# Side-chain replacements in a minibinder against a Streptomyces DUF6197 family protein

The target is a DUF6197 family protein from Streptomyces.

Target sequence: MQGLIGQVEEVYSAGPGGYPHPTTRHTLRTARELIIRYGWTRGTLCDHRGLCLLGSVQAAALAYDPAVWAREVAAAETRLMATLSTRDPHDLPRFNNRQTWAGPVLDLLLTAAN

Starting binder sequence: LLSAFHQYFLNFVYNDGDPKIPPEVKEIKKEVKKEYEKAKKLLEEGEAEGDEKLIEKVLKELSKVFKDAFKEILKIIIKQAENQ

Backbone model:
Amino acid sequence: MQGLIGQVEEVYSAGPGGYPHPTTRHTLRTARELIIRYGWTRGTLCDHRGLCLLGSVQAAALAYDPAVWAREVAAAETRLMATLSTRDPHDLPRFNNRQTWAGPVLDLLLTAAN
Amino acid sequence: LLSAFHQYFLNFVYNDGDPKIPPEVKEIKKEVKKEYEKAKKLLEEGEAEGDEKLIEKVLKELSKVFKDAFKEILKIIIKQAENQ
Repeated sequence: MQGLIGQVEEVYSAGPGGYPHPTTRHTLRTARELIIRYGWTRGTLCDHRGLCLLGSVQAAALAYDPAVWAREVAAAETRLMATLSTRDPHDLPRFNNRQTWAGPVLDLLLTAAN
Repeated sequence: LLSAFHQYFLNFVYNDGDPKIPPEVKEIKKEVKKEYEKAKKLLEEGEAEGDEKLIEKVLKELSKVFKDAFKEILKIIIKQAENQ
């Protein structure tokens, strides 16, 4: 409990006030490049149209083993929430899904990465 | 960690009705949903009994399920794009 709960708490504690981890910046920039290369979608993580915001982050971290992948995705999501000035993780898919084109999602990834 | 799994689950299930989703991807999503519900139940039991080893094991296995499923879905989508 304490080890796993501590890992979850560390991810949540890297919230709005923190700067992105150096690996997290690379993940966010890579996620943006993946959307540019493969396209953008909404309503799902990925499909024939491309990747959504969250799907791009998950794809960008695929080089890592599962536990590290999960932590890196959570860290990137925390930085994206901070960039949107929200503490609600559901606002990430909501932000993606209300867009009509990839531009705002690409801008969010770029901003969160800097 | 638990927030990332929640978001992954939400994105996986809310667009299941898209007729353009390949049947193979739909099947993978169904399996992930089953594994998520099973893991959620085990996590609730582990928390109730204070079984930290069970909770750690379940979270690691769920991370693998999600990562492997997403990787397989990406392979299918990339393969389709190459065949157009």

However plausible they look, the structures and binding effects described here are computed predictions, not measurements.

## Round 1: L10Y and K67M

Q: What happens when the starting binder receives L10Y and K67M?

A: Predicted affinity is lower, so the starting binder remains the parent sequence, the best design so far. Binder L10 only grazes target H90, but K67, in helix 3, lies against target L62, D65, P66 and W69 and hydrogen-bonds to the Y64 backbone. Methionine lacks lysine's amino group, which may matter, although the variant has no reliable pose and neither replacement is tested alone.

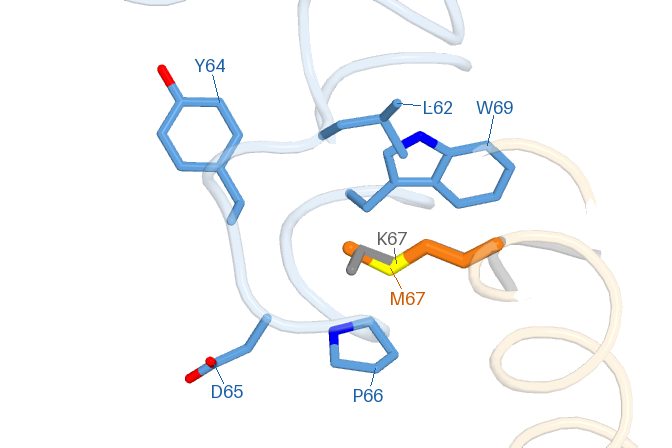
K67M near target L62, Y64, P66 and W69, with the old side chain gray, the new one orange and target residues blue. Throughout, dashed lines are the polar contacts of just the one model drawn; a bond that most other predictions lack is treated as absent in the text.

## Round 2: N11Y and F70A

Q: How does N11Y fare together with F70A?

A: The calculation disfavors the pair. Binder N11, in helix 1, touches target L45, while F70, in helix 3, covers target L45, G55, Q58, A59 and L62. Trading that ring for a methyl group plausibly leaves a gap, but the variant cannot be placed with confidence.

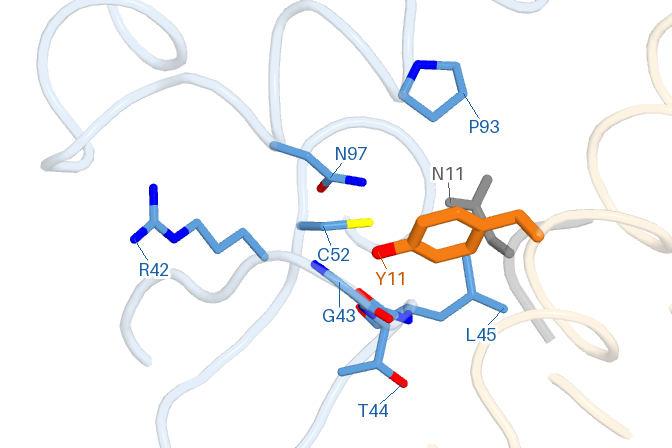
N11Y near target T44, L45 and P93.

## Round 3: N11Y and D18Q

Q: What if N11Y is paired with D18Q instead?

A: Predicted affinity is essentially unchanged, and the parent sequence stays. In the binder's loop, D18Q removes a negative charge near target D47, and the glutamine just brushes target T44. The binder shifts, and position 11 loses its contact with target L45. Since N11Y is tolerated here, F70A is the likelier cause of the previous loss.

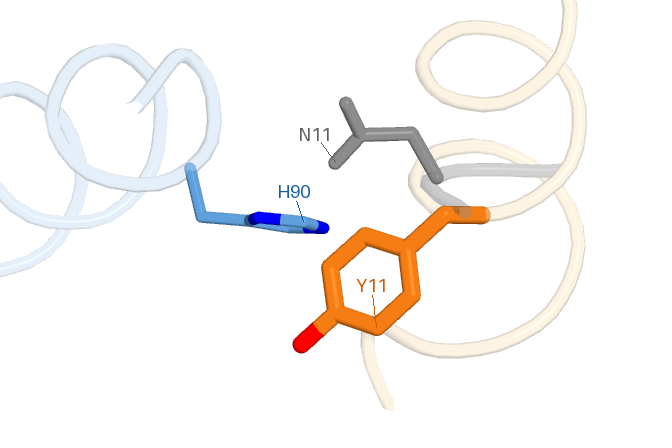
N11Y and target H90, with the old binder laid onto the new pose.

## Round 4: F12I and K67F

Q: What is the effect of F12I with K67F?

A: The calculation has no clear preference, so neither is kept. Binder I12 meets target L45 as phenylalanine does. Binder F67 retains target L62, P66 and W69 but gives up D65 and the Y64 hydrogen bond, and in the shifted pose binder S63 leaves target P66. Added nonpolar surface may offset these losses.

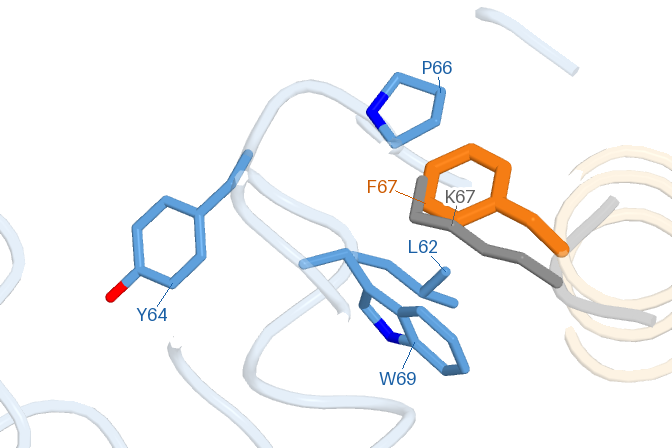
K67F beside target L62, Y64, P66 and W69, with the old binder laid onto the new pose.

## Round 5: S63W

Q: How does the binder respond to S63W in helix 3?

A: Its predicted affinity is lower. The binder's small serine sits directly against target P66, where a bulky indole may not fit. No dependable pose emerges to confirm the crowding.

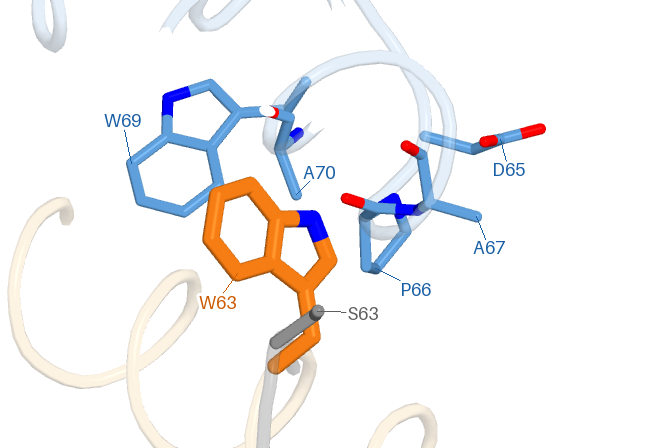
S63W near target P66, W69 and A70, with the variant laid onto the parent's pose.

## Round 6: S3K

Q: What does S3K do near the binder's N-terminus?

A: It is disfavored by the calculation. Binder S3 has no lasting contact with the target, and the lysine variant's placement is uncertain, so the contacts do not explain this result.

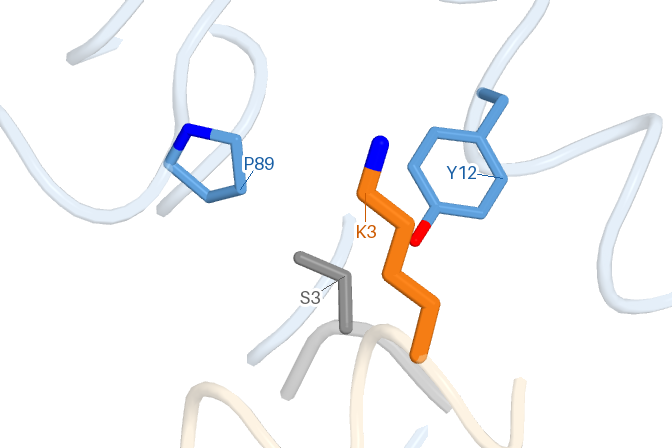
S3K near target Y12 and P89, with the variant laid onto the parent's pose.

## Round 7: A4L and E56M

Q: Where do A4L and E56M leave the design?

A: Predicted affinity stays about level, and both are set aside. The pose shifts, and leucine at binder position 4 reaches target P89, where alanine has no stable contact. Binder position 56 remains unengaged with either side chain.

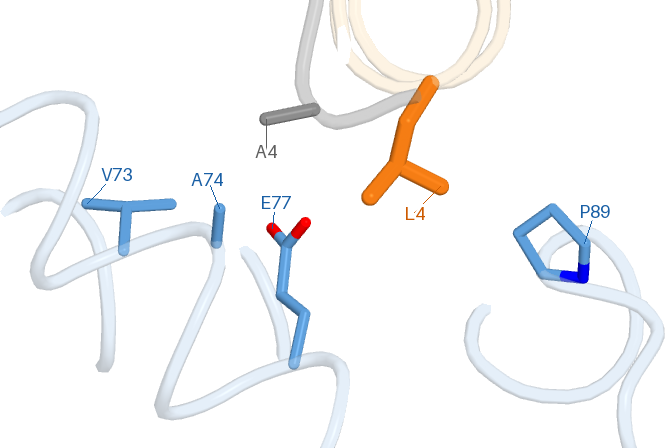
A4L near target V73, E77 and P89.

## Round 8: N11H and F70H

Q: What follows from introducing two histidines, N11H and F70H?

A: Predicted affinity is far lower, and the variant has no trustworthy pose. Histidine is smaller and more polar than phenylalanine, so it probably suits the patch around target L45, A59 and L62 poorly. That agrees with round 2, though replacing binder N11, beside target L45, may also contribute.

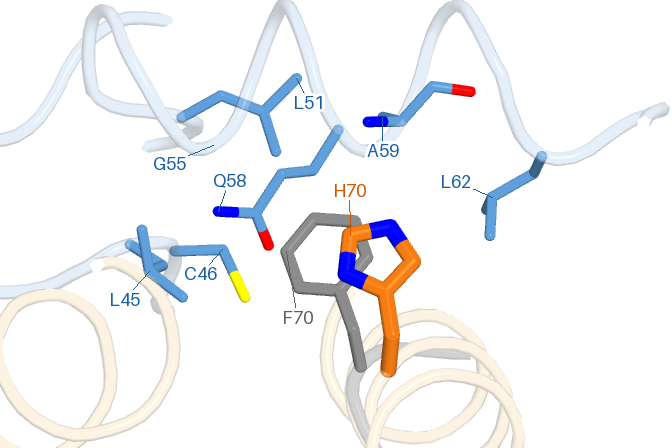
F70H near target L45, G55, Q58, A59 and L62, with the variant laid onto the parent's pose.

## Round 9: A4F and F5S

Q: How do A4F and F5S, at the start of helix 1, compare with the parent sequence?

A: The calculation strongly favors them, and this variant becomes the parent sequence. Neither original residue holds a steady contact. Now binder F4 nestles among target L54, E77, P89, H90 and P93, and binder S5 hydrogen-bonds to target E77. As the pose shifts, binder Y8 gains target L54 and P93, and binder F9 gains target L45. The ring appears to fill a site that leucine only borders in round 7, but its share cannot be separated from the serine's.

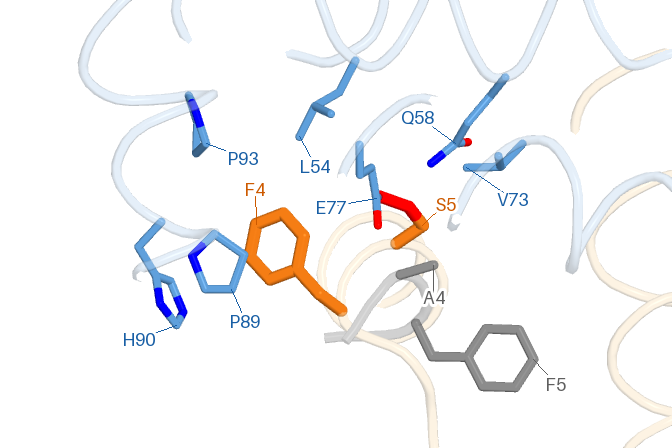
A4F and F5S among target L54, E77, P89, H90 and P93.

## Round 10: K67H

Q: What does K67H do on this new parent sequence?

A: Predicted affinity is much lower, and the lysine stays. Both residues hydrogen-bond to the backbone of target L62 and Y64 and rest against L62, P66 and W69, but histidine misses target D65. Elsewhere, binder F12 loses target C46, and binder L74 loses target L4. Removing a positive charge near an aspartate may hurt, yet uncharged phenylalanine is tolerated in round 4, so the contacts explain the drop only in part.

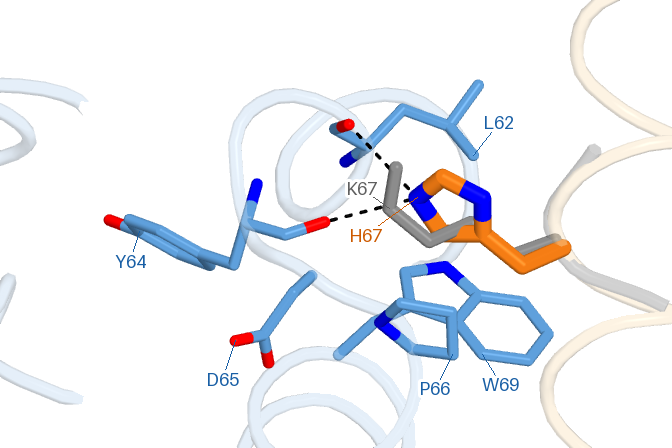
K67H beside target L62, Y64, D65, P66 and W69.

## Round 11: S5F and E82A

Q: What comes of combining S5F with E82A?

A: This pair is strongly disfavored by the calculation. Binder position 5 loses its hydrogen bond to target E77, and position 82 has no stable contact before or after. The binder moves, its F4 leaving target L54, P89 and H90 for V73, while its Y14 picks up target T44 and D47. A second ring beside F4 may dislodge it from its site.

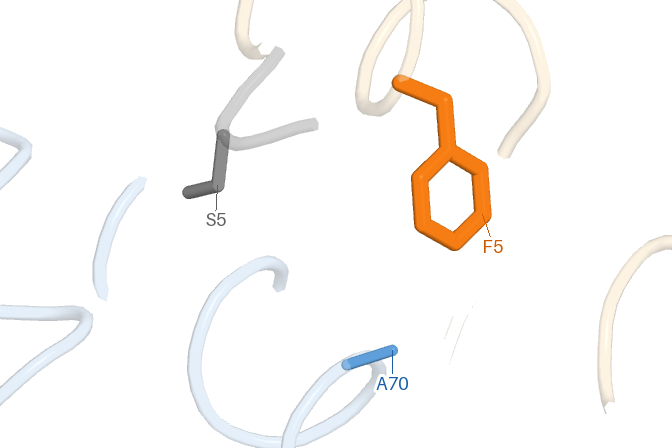
S5F and target A70, with the old binder laid onto the new pose.

## Round 12: S63T

Q: How does S63T affect the prediction?

A: Predicted affinity is higher, and T63 joins the parent sequence. Threonine keeps the contact with target P66 and adds W69, although binder F66 loses its own contact with that tryptophan. One extra methyl group seems to suit a space for which the indole of round 5 may be too large.

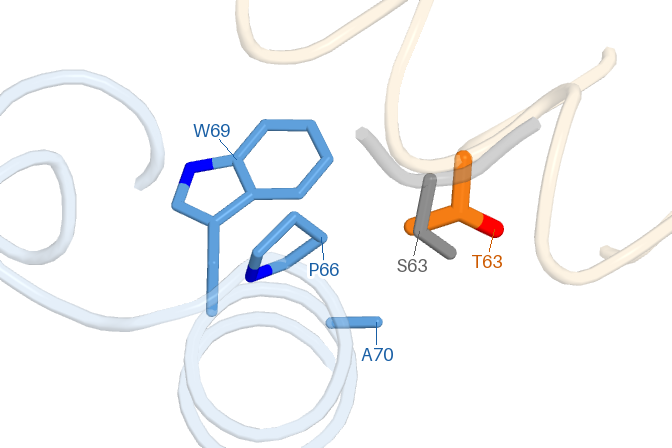
S63T beside target P66, W69 and A70.

## Round 13: K67H and A81I

Q: What happens when K67H comes with A81I?

A: The calculation favors the combination, and both are carried forward. Binder H67 again keeps the backbone hydrogen bonds and loses target D65. Near the end of helix 3, I81 reaches target H48, which alanine does not. Binder K20 also meets H48, binder F66 regains target W69, and binder F70 trades target L45 and G55 for C46, which binder L74 releases.

The packing around target H48 may explain the contrast with round 10. However, the parent sequence now also carries T63, so A81I cannot take sole credit.

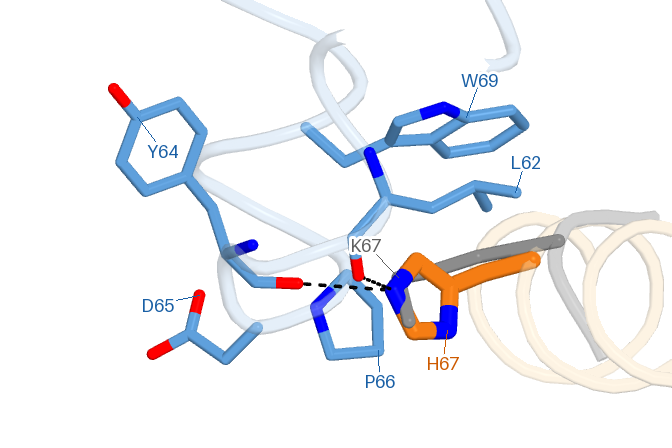
K67H among target L62, Y64, D65, P66 and W69.

## Round 14: T63I

Q: How does T63I compare with the parent sequence?

A: The two are about equal in predicted affinity, so threonine stays. Isoleucine touches the same target residues, P66 and W69, suggesting that a compact branched shape matters more than the hydroxyl. Elsewhere, binder H6 gains target W69 and the binder's S5 backbone bonds to target Q58, while binder F70 loses target C46.

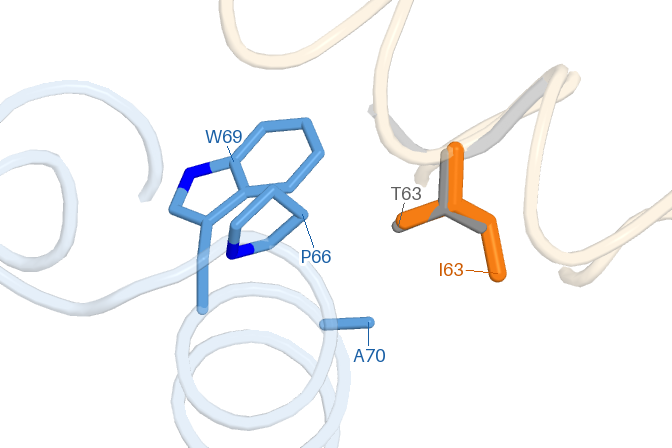
T63I beside target P66, W69 and A70.

## Round 15: F4N and F9Y

Q: What results from F4N together with F9Y?

A: Far lower predicted affinity results. Binder N4 keeps none of the ring's contacts around target L54 and P89, binder Y9 lets go of target L45, and the bond from binder S5 to target E77 disappears. A small polar amide is probably a poor substitute for the F4 ring, though F9Y may share the blame.

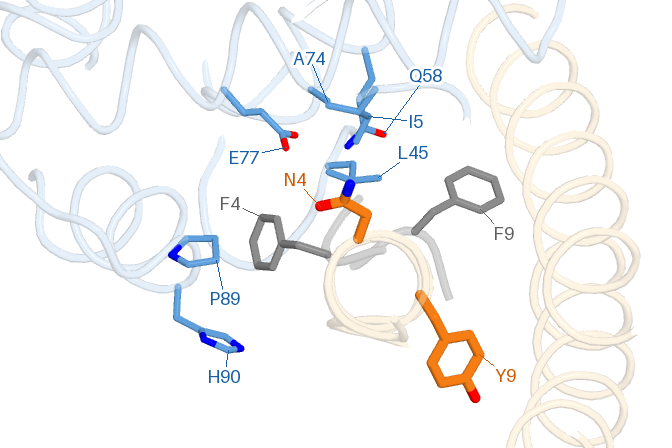
F4N and F9Y near target L45, E77, P89 and H90.

## Round 16: Y8T

Q: What is the effect of Y8T in helix 1?

A: Predicted affinity hardly moves, and tyrosine is retained. Threonine still touches target L45 and L54 but not P93, and binder F9 loses target L45. Those two lost contacts therefore seem dispensable.

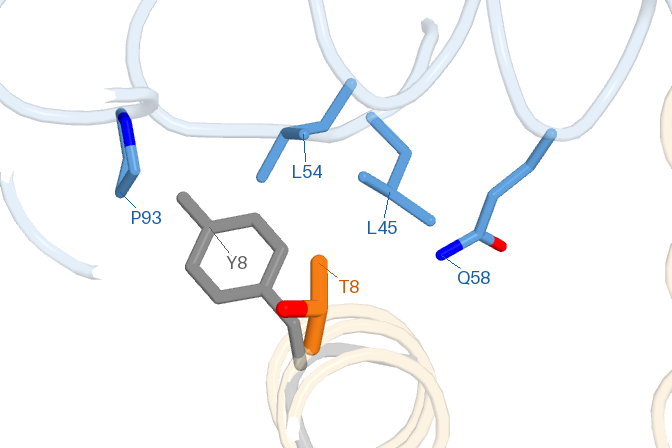
Y8T near target L45, L54 and P93.

## Round 17: S5R and Y8G

Q: How does the design fare with S5R and Y8G?

A: The calculation rates it about the same, leaving the parent sequence in place. Binder R5 exchanges the hydrogen bond to target E77 for packing along W69, A70 and V73. Binder G8 scarcely reaches target L45 and binder F9 loses it, while binder E82 gains target Y38. The new packing may compensate for the losses.

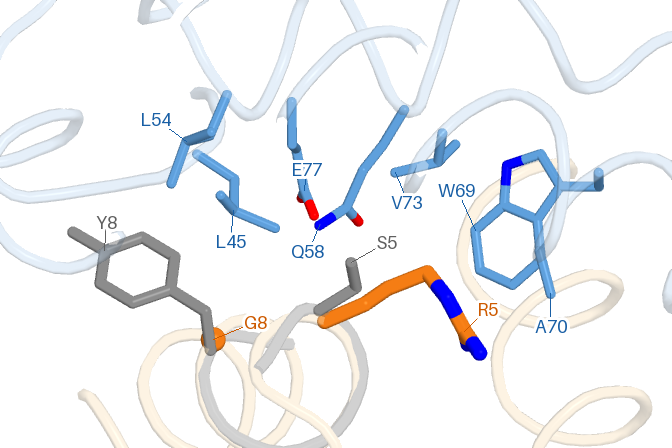
S5R and Y8G near target L45, L54, W69, A70, V73 and E77.

## Round 18: F12N and I73V

Q: What do F12N and I73V do together?

A: They are heavily disfavored by the calculation. Binder F12 covers target L45 and C46, whereas N12 makes only a backbone-to-backbone hydrogen bond with L45. Binder V13 and Y14 move onto this loop, but binder F4 loses target E77 and binder Y8 loses target L54. Position 73 skims target C46 either way, so the missing ring is the more probable cause.

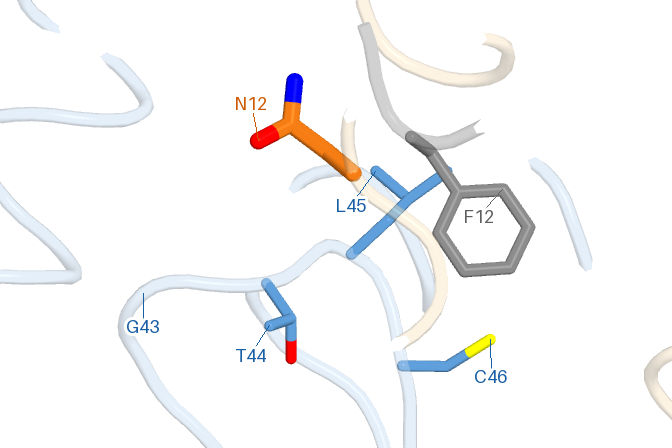
F12N beside target G43, T44, L45 and C46.

## Round 19: Y8Q and F12L

Q: What happens with Y8Q and F12L?

A: Predicted affinity is similar, and neither is adopted. Binder Q8 keeps only target L54, and binder L12 keeps target L45 but not C46. Like isoleucine in round 4, leucine seems to supply the nonpolar surface that asparagine lacks.

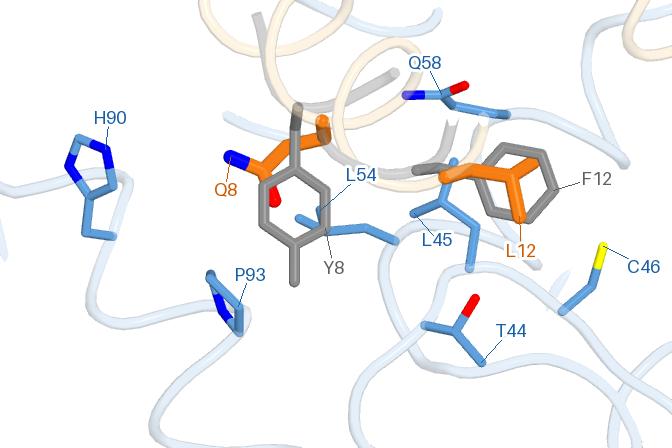
Y8Q and F12L near target L45, C46, L54 and P93.

## What this target wants from a binder

The best design is the parent sequence from round 13, carrying A4F, F5S, S63T, K67H and A81I. Its predicted affinity is far higher than the starting binder's, and its interface is modelled with confidence.

Final binder sequence: LLSFSHQYFLNFVYNDGDPKIPPEVKEIKKEVKKEYEKAKKLLEEGEAEGDEKLIEKVLKELTKVFHDAFKEILKIIIKQIENQ

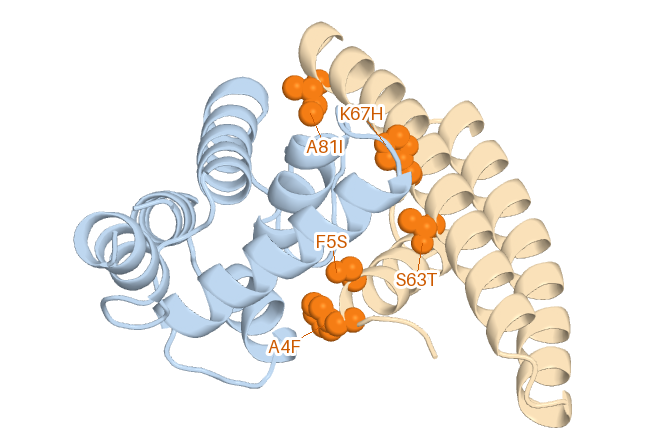
The final complex, with the target pale blue, the binder pale orange and side chains that differ from the start as orange spheres.

On binder helix 1, the predictions favor phenylalanine at position 4, seated among target L54, P89, H90 and P93, and a nonpolar side chain at 12 against target L45. Position 5 suits serine, bonded to target E77, though arginine is tolerated alongside G8. Position 8 accepts varied side chains.

On helix 3, they favor a compact branched residue at 63 against target P66 and W69, and phenylalanine at 70 over target Q58, A59 and L62. At 67, lysine and histidine both bond to the target backbone, but histidine is favored only in the design that also has T63 and I81, the latter against target H48.

The calculation disfavors tryptophan at binder position 63, lysine at 3, and variants with asparagine at 4 or 12, alanine or histidine at 70, phenylalanine at 5 beside F4, or Y10 with M67. Most of these come from paired replacements, so the case against any one of those residues remains an inference.